# A minibinder for the NrtR winged helix protein

The target was a bacterial NrtR DNA-binding winged helix domain-containing protein.

Target sequence: MTIGFAHAELIAVLVAVTGGEPRVMTIRSGEALPSGPFEMGHRTLQSGLREWVQEQTGHPVGYLEQLYTFADRDRNTEILGGRTISISYLGLVREQAARGAGGPAWHGWYSYFPWEDWRAGRPAVLDDIVAHLVAWTKRDRVRQEERLRRVNFAFGSGELAWNEDLVLQRYEILYEAGLVKEAGCPPEVNCGRPMFADHRRILATGIARLRAKIKYRPVVFELMPASFTLLQLQRSVEALAGLTLHKQNFRRLIEQQELVEETGDTTSETGGRPAKLFRYRSEDREYESQI

Starting binder sequence: GKSFSDFFKDEDSVDKFFDSLDDFFNSIDDDMSREEVREEFLKILEKYINPEYKELAKEILEDLFEEYDDFADIIVRFLLALAAEAEKQ

Backbone model:
């Protein structure tokens, strides 16, 4: 180890969609993300992380995208001394069985963020959460208006609509208000499952990044099998966004973007109607068809 | 002894340096050349670094740019090298 009082931690946010549920790879019975210290023997940040993921989970990892690097985000740094440099990566994988020294397991990410799942309408947990947030805004008369504006913006209340991208901002307000277990959540509030150190904040960052990316990039196809129905694709996008989408509008968008093509196959059926199978249209194939 | 913050002009400069670094790291794209990334990082560093340590910091950074290709790797290693230097005090 080349550092004496500053530490660098490598952290992986590995995401899959399985059975319509967005899930994250965890270690320590869901208490942590795959992670370990950056060590002098590591050739690169990413290769060091890949070694920790292999040891702890045994799960294959393909391309890793750097989620971002931050220092001074350890909320316990003042208590423990020193700065911690956290380097996190986002990976999109297809879920497989995992075995390793870390006690790996896949957990639904909405177990950590129950207020983020609007697929069945506004989550009931938000009633208690918003009530506690409003009480929190009143505890500081000097900051009351500023805090209420932040709550309304992040949680889509007052005159503002819910913005699914604000996952990190919502978690940070909840932490500041003491409404997540990492910050002392009241026993009567469903504040989701806690994680070790800053890992739930890092997971929130990864979810926010994915929700933003699925609007502009075909990243969802990294999560899909080689062939799929449009309904399977729609359900995966809905799972990641935590929202339902209008079926006809979704189909038009996918067709308009020309991101998928029919395989020519349908699902086999014994008493139901066949569904067309599609595959992601690669850039190489699209480029060649345009020449 | 010395702390990591002693390499910077003052305690506010440490916070501003990391804010600028977060912005810079997220702004790097495929179109930026190696020299452009180095120059932009140096501008951020010179803005907040304690002048007493400017030459040391530049030497460390130059060595890392010679040895490593990945910018995130270089920046993280630079920060750890400064932290290690503070501990020697």
């Amino acid at each position: 180890m080349t550092i004496g009082f500053a530490h660098a931690e490598l952290i992986a946010v590995l995401v899959a969609v399985t059975g319509g549920e967005p899930r994250v790879m965890t270690i320590r019975s869901g208490e942590a993300l795959p992670s370990g210290p950056f060590e002098m023997g590591h050739r690169t940040l990413q290769s060091g992380l890949r070694e920790w993921v292999q040891e702890q989970t045994g799960h294959p990892v393909g391309y890793l995208e750097q989620l971002y690097t931050f220092a001074d985000r350890d909320r316990n740094t003042e208590i423990l001394g020193g700065r911690t440099i956290s380097i996190s990566y986002l990976g999109l994988v297809r879920e497989q069985a995992a075995r390793g020294a870390g006690g790996p397991a896949w957990h639904g990410w909405y177990s950590y963020f129950p207020w983020e799942d609007w697929r069945a309408g506004r989550p009931a947990v938000l009633d208690d959460i918003v009530a506690h947030l409003v009480a929190w805004t009143k505890r500081d008369r000097v900051r009351q208006e500023e805090r209420l504006r932040r709550v309304n913006f992040a949680f889509g209340s007052g005159e503002l609509a819910w913005n699914e991208d604000l996952v990190l901002q919502r978690y940070e307000i909840l932490y500041e208000a003491g409404l997540v277990k990492e910050a002392g959540c009241p026993p009567e509030v469903n504040c989701g499952r806690p994680m070790f150190a800053d890992h739930r904040r890092i997971l929130a960052t990864g979810i926010a990044r994915l929700r933003a990316k699925i609007k502009y990039r075909p990243v969802v196809f990294e999560l899909m099998p080689a062939s799929f129905t449009l309904l399977q694709l729609q359900r995966s996008v809905e799972a990641l966004a935590g929202l339902t989408l209008h079926k006809q509008n979704f189909r038009r968008l996918i067709e308009q973007q020309e991101l998928v093509e029919e395989t020519g196959d349908t699902t086999s059926e014994t008493g139901g109607r066949p569904a067309k199978l599609f595959r992601y249209r690669s850039e190489d194939r699209e480029y060649e068809s345009q020449i | 002894g010395k702390s990591f913050s002693d390499f910077f002009k003052d305690e506010d400069s440490v916070d501003k340096f990391f804010d600028s670094l977060d912005d810079f790291f997220n702004s790097i794209d495929d179109d930026m050349s190696r020299e452009e990334v180095r120059e932009e990082f140096l501008k951020i560093l010179e803005k907040y670094i304690n002048p007493e340590y400017k030459e040391l910091a530049k030497e460390i950074l130059e060595d890392l740019f010679e040895e490593y290709d990945d910018f995130a790797d270089i920046i993280v290693r630079f920060l750890l090298a400064l932290a290690a230097e503070a501990e020697k005090q």

All structures and binding effects described here were computed, not measured.

## Binder helices 1 and 4

The first design carried V14E/V76W and was predicted to be strongly deleterious. Binder V76, on helix 4, had rested against target L45 and I87, while V14, on helix 1, had no consistent partner. The edited binder could not be placed reliably. Tryptophan may have been too large for that hydrophobic patch, though its effect could not be separated from the new charge at position 14. The starting sequence remained the working design.

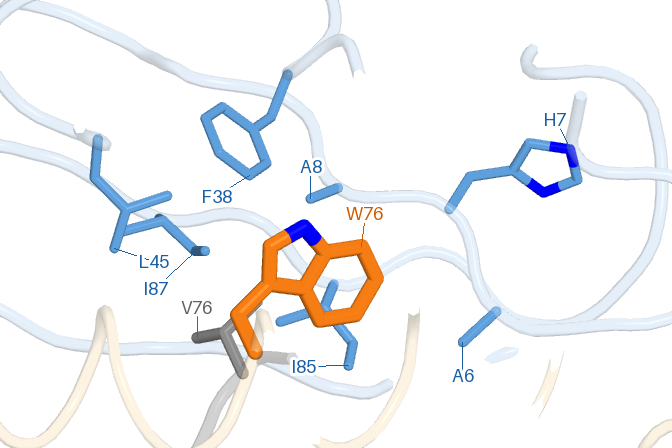
Binder edit V76W, with the old side chain in gray, the new one in orange and target residues, including F38, L45 and I87, in blue. Each close-up shows one of several predicted models, with close polar atoms joined by dashes; the text counts only contacts that most of the models share.

With D15W/L80I, the binder was less likely to bind, by the model. Its D15 had formed a salt bridge with target R83, and its L80 had leaned on target F38. Tryptophan cannot supply that ion pair, a plausible cost, but the new complex was too uncertain to interpret. Neither edit was kept.

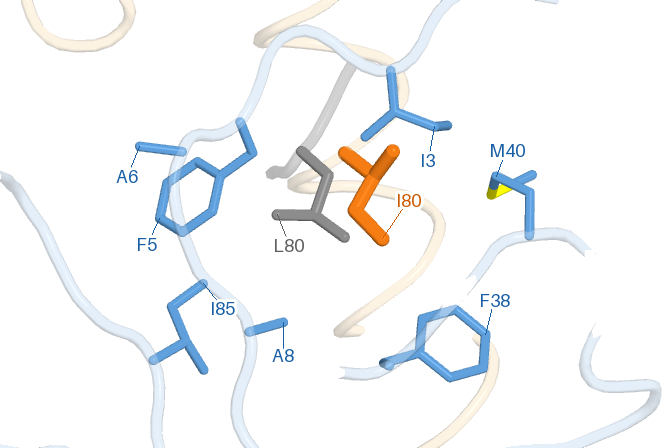
Binder edit L80I, shown with target F38, M40 and I85.

D70E/A83N improved the modelled interface and became the working design. Binder N83 kept alanine's contact with target F5 and added a hydrogen bond to the backbone of target A6, in a strand. The binder shifted, bringing its F4 against target A6 and its D15 into a salt bridge with target R73. Binder loop position 70 made no lasting contact before or after, so the asparagine amide seemed the likelier contributor, although it was not tested alone.

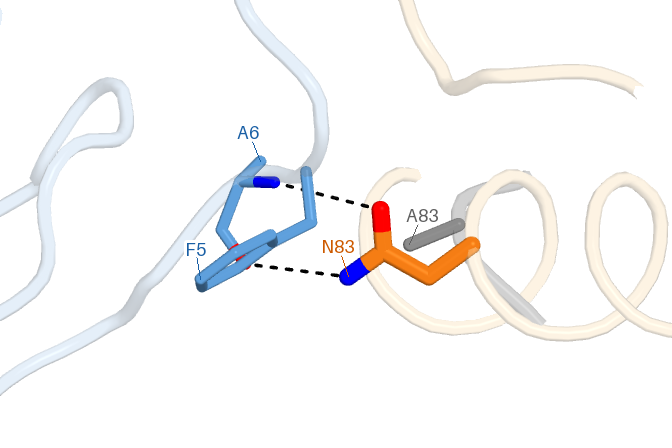
Binder edit A83N beside target F5 and A6, with the old binder laid onto the new pose.

The modelled interface deteriorated sharply under L21A/N83E, which was dropped. Binder E83 lost the hydrogen bond and only grazed target A6, perhaps because a carboxylate, unlike an amide, cannot donate to a backbone carbonyl. Shortening binder L21 removed its packing against target A71. The pose also moved, separating binder F4 from target A6 and binder D22 from target A71.

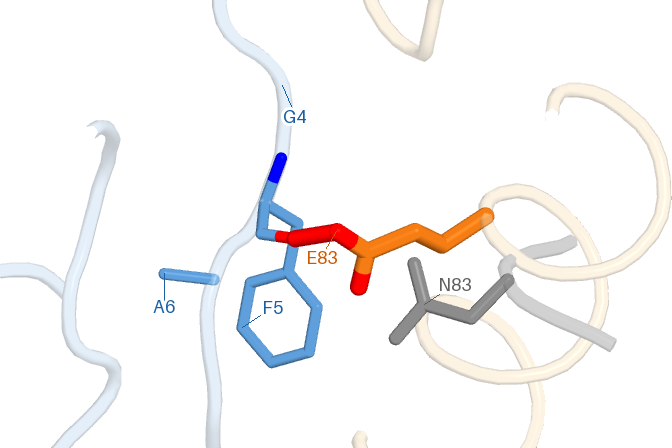
Binder edit N83E near target G4, F5 and A6.

F4K/L21I was predicted to be deleterious. Binder F4, in the N-terminal loop, had lain across target G4, F5 and A6, with a main-chain hydrogen bond to G4. Lysine merely brushed target T2 and G4, suggesting that a flexible, charged chain was a poor substitute for the ring. In the shifted pose, binder I21 and D22 both lacked the earlier contacts with target A71. The working design was unchanged.

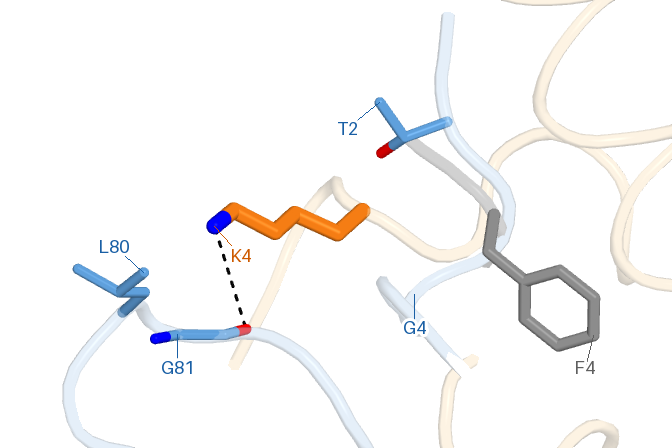
Binder edit F4K near target T2 and G4, with the old binder superposed on the new pose.

## The target's loops and N-terminal strand

D22V/A81K made the binder much more likely to bind, by the model. Binder D22 had hydrogen-bonded to the backbone of target A71 and D72, but sat close to the negative charge of D72. Valine gave up those bonds and still packed against target A71, presumably with the repulsion relieved. Binder K81 reached target M40, where alanine had made no regular contact. Binder N26 and R77 also gained hydrogen bonds to the backbone of target T69 and M40, respectively, though some packing was lost elsewhere. Either edit could have driven the gain, and both entered the working design.

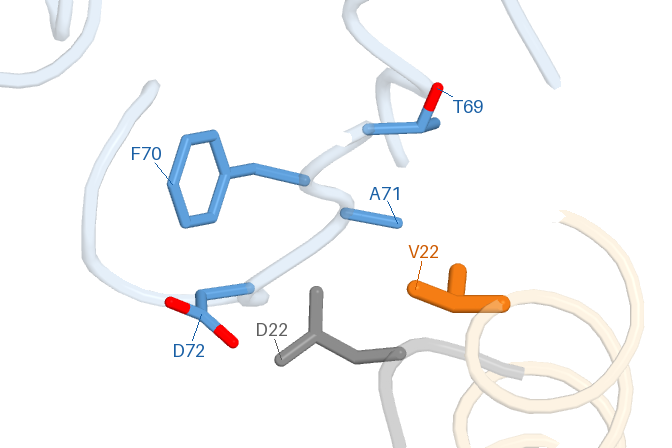
Binder edit D22V alongside target T69, A71 and D72.

For S3T/N83V, the prediction was strongly deleterious, and the pair was discarded. Valine has no polar side-chain group, so binder position 83 lost its hydrogen bond to target A6 and scarcely met target F5. Binder T3 lacked serine's contact with target G4, and neighboring binder F4 lost its hold on target G4 and A6.

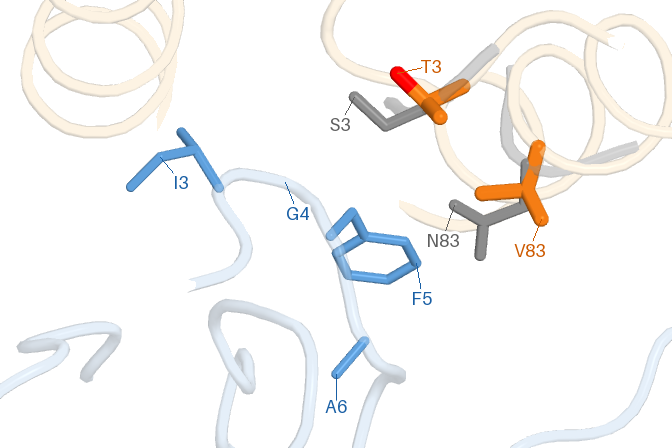
Binder edits N83V and S3T along target I3, G4, F5 and A6.

D19Q/V76L caused a large deterioration of the modelled interface and was not retained. Binder L76 kept valine's contacts with target F38 and L45 and added target A8, I85 and I87. Meanwhile, neutral Q19 lost the binder's salt bridge from that position to target R83. The missing ion pair, crowding by leucine, or both may have outweighed the added packing.

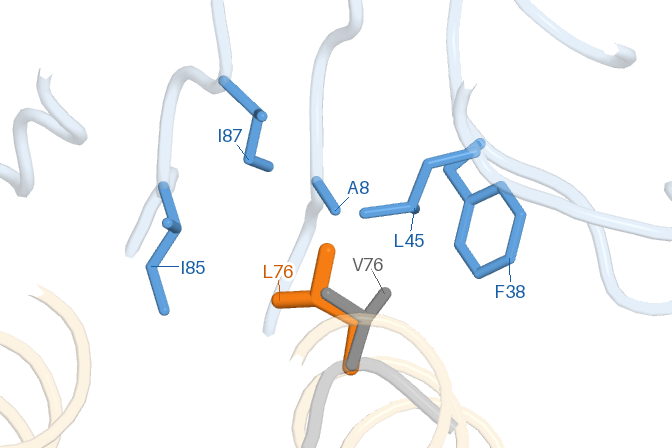
Binder edit V76L among target A8, F38, L45, I85 and I87.

By the model, the D15S/N83D design was far less likely to bind. Binder S15 lost the salt bridges to target R73 and R83. Binder D83 still touched target F5 but no longer bonded to the A6 backbone. Aspartate closely matches asparagine in shape, so this again suggested that the bond needed a donor. Both edits were set aside.

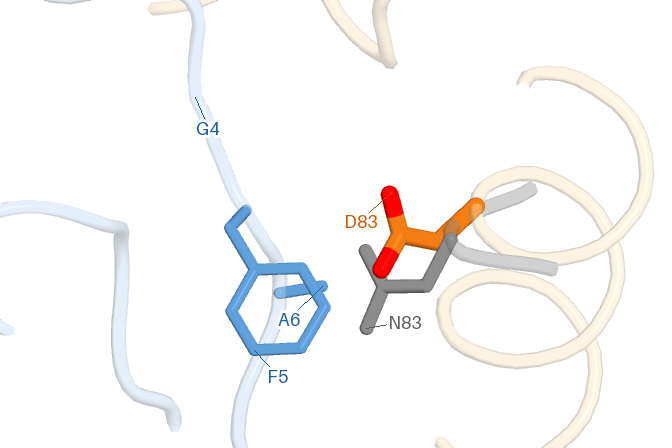
Binder edit N83D next to target G4, F5 and A6.

## Helix 1 and the surface around target T69

S3V/V22I was deleterious in the prediction and was not carried forward. Binder I22 kept target A71 and extended to target I85. Binder V3, however, lost contact with target G4, and the main-chain bond between binder F4 and target G4 disappeared. The design with T3 had shown the same losses, hinting that β-branched side chains disturbed this loop.

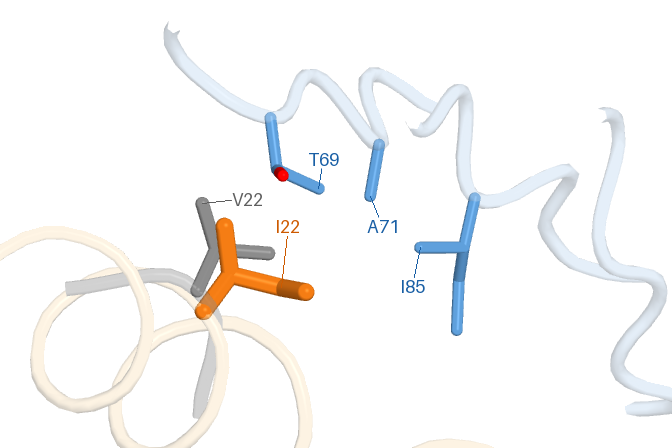
Binder edit V22I with target T69, A71 and I85.

With V22A/F25M, the modelled interface improved, giving a new working design. Binder A22 touched target T69 in place of A71, and binder M25 kept target T69 while giving up Q66 and I87. Elsewhere, binder F18 gained packing against target A71 and I85, and binder S5 against target I3. Slimmer side chains may have let helix 1 settle more comfortably, though the edits' separate shares were unknown.

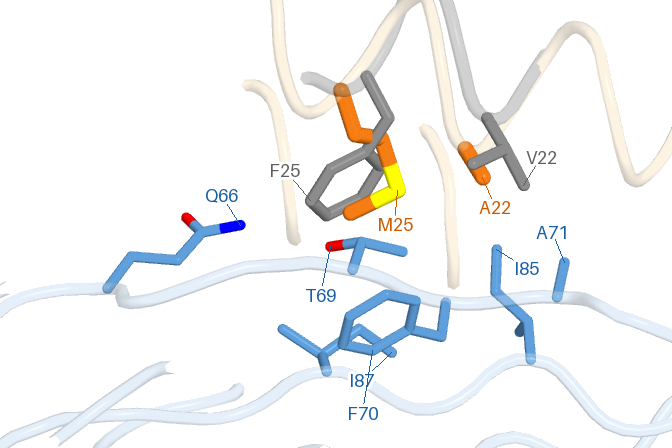
Binder edits F25M and V22A opposite target Q66, T69, A71 and I87.

S5F/A22F left the binder much less likely to bind, by the model, and was rejected. Binder F22 spread over target T69, A71 and I85, and the new ring at binder position 5 met target F5. But serine's hydrogen bonds to target I3 were gone, as were the main-chain bonds from binder F4 to target I3 and G4. Extra hydrophobic contact apparently did not repay the lost backbone pairing, and bulk at position 22 may have added to the cost.

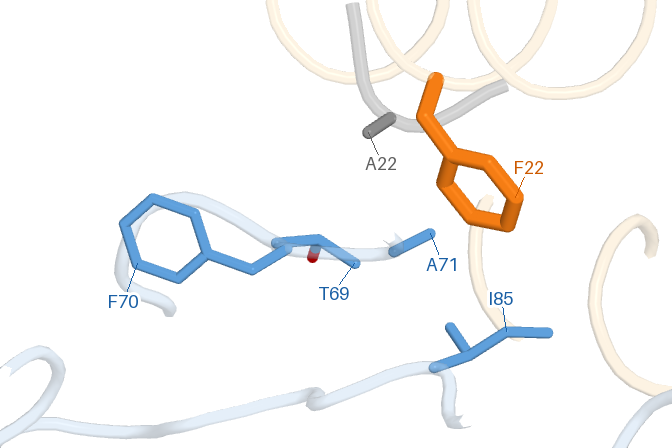
Binder edit A22F beside target T69, F70, A71 and I85.

## The binder surface surrounding target F5

L79H/L80E was computed to be strongly deleterious. Binder L79 had packed against target A6, and binder L80 against target F38 and M40. Histidine lay instead by target G4 and F5, while glutamate retained only M40, and binder F4 lost its backbone pairing. Polar groups probably suited this largely nonpolar surface poorly, despite new polar contacts elsewhere. The working design kept both leucines.

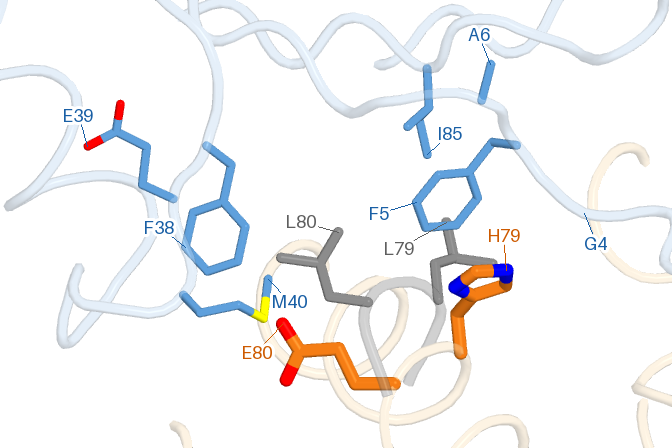
Binder edits L80E and L79H with target F5, A6, F38 and M40.

After F4M/F18R, the modelled interface deteriorated greatly, and both phenylalanines were restored. Binder M4 kept only target F5, and the loop's backbone bonds to target I3 and G4 were lost. Binder R18 hydrogen-bonded to the backbone of target A71 and T84, but gave up packing against A71, T84 and I85. It also placed a positive charge near target R83, a likely source of repulsion.

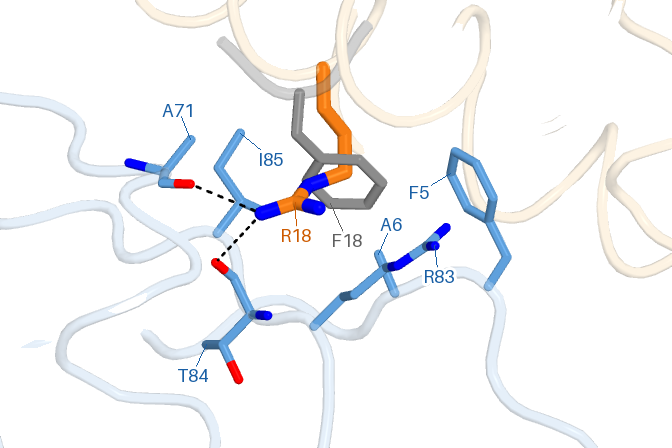
Binder edit F18R among target A71, R83, T84 and I85.

The F4Y/N83K design was predicted to be deleterious and was not adopted. Binder K83, also a donor, preserved the hydrogen bond to target A6, though not the packing against it. Binder Y4 touched only target F5, and binder positions 4 and 5 again lost their backbone pairing. Even an added hydroxyl may have been enough to unseat the loop, but an effect of the lysine could not be excluded.

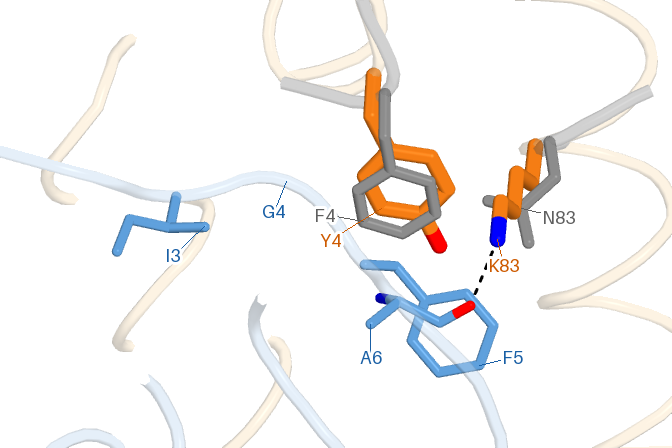
Binder edits F4Y and N83K near target I3, G4, F5 and A6.

## The whole interface

The best design came from the V22A/F25M step and differed from the start by D22A/F25M/D70E/A81K/A83N. By the model, it was far more likely to bind than the starting binder, and its interface was predicted with confidence.

Final binder sequence: GKSFSDFFKDEDSVDKFFDSLADFMNSIDDDMSREEVREEFLKILEKYINPEYKELAKEILEDLFEEYDEFADIIVRFLLKLNAEAEKQ

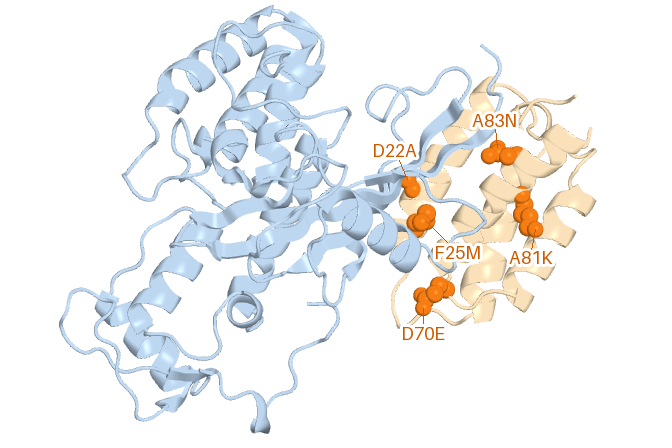
The final complex, with the target in pale blue, the binder in pale orange and side chains that differ from the start as orange spheres.

Because edits came in pairs, preferences at single positions remained inferences. At the target's N-terminus, the predictions favored binder S3, F4 and S5, with the latter two pairing with the backbone of target I3 and G4. They also favored asparagine at binder position 83, bonded to the backbone of target A6.

On helix 4, they favored moderate-sized aliphatic side chains: binder V76 against target F38, L45 and I87, binder L79 against target A6, and binder L80 against target F38 and M40. Binder R77 hydrogen-bonded to the backbone of the target's M40 loop, which binder K81 also touched. On helix 1, they favored an acid at position 15 for target R73 and R83, phenylalanine at 18 against target A71 and I85, and a small nonpolar residue at 22 alongside methionine at 25.

The models argued against disturbing the binder's N-terminal loop, adding bulk at its positions 22 or 76, putting polar groups at 79 and 80, and using acids or valine at 83. They also disfavored an acid at binder position 22 beside target D72 and a base at binder position 18 beside target R83.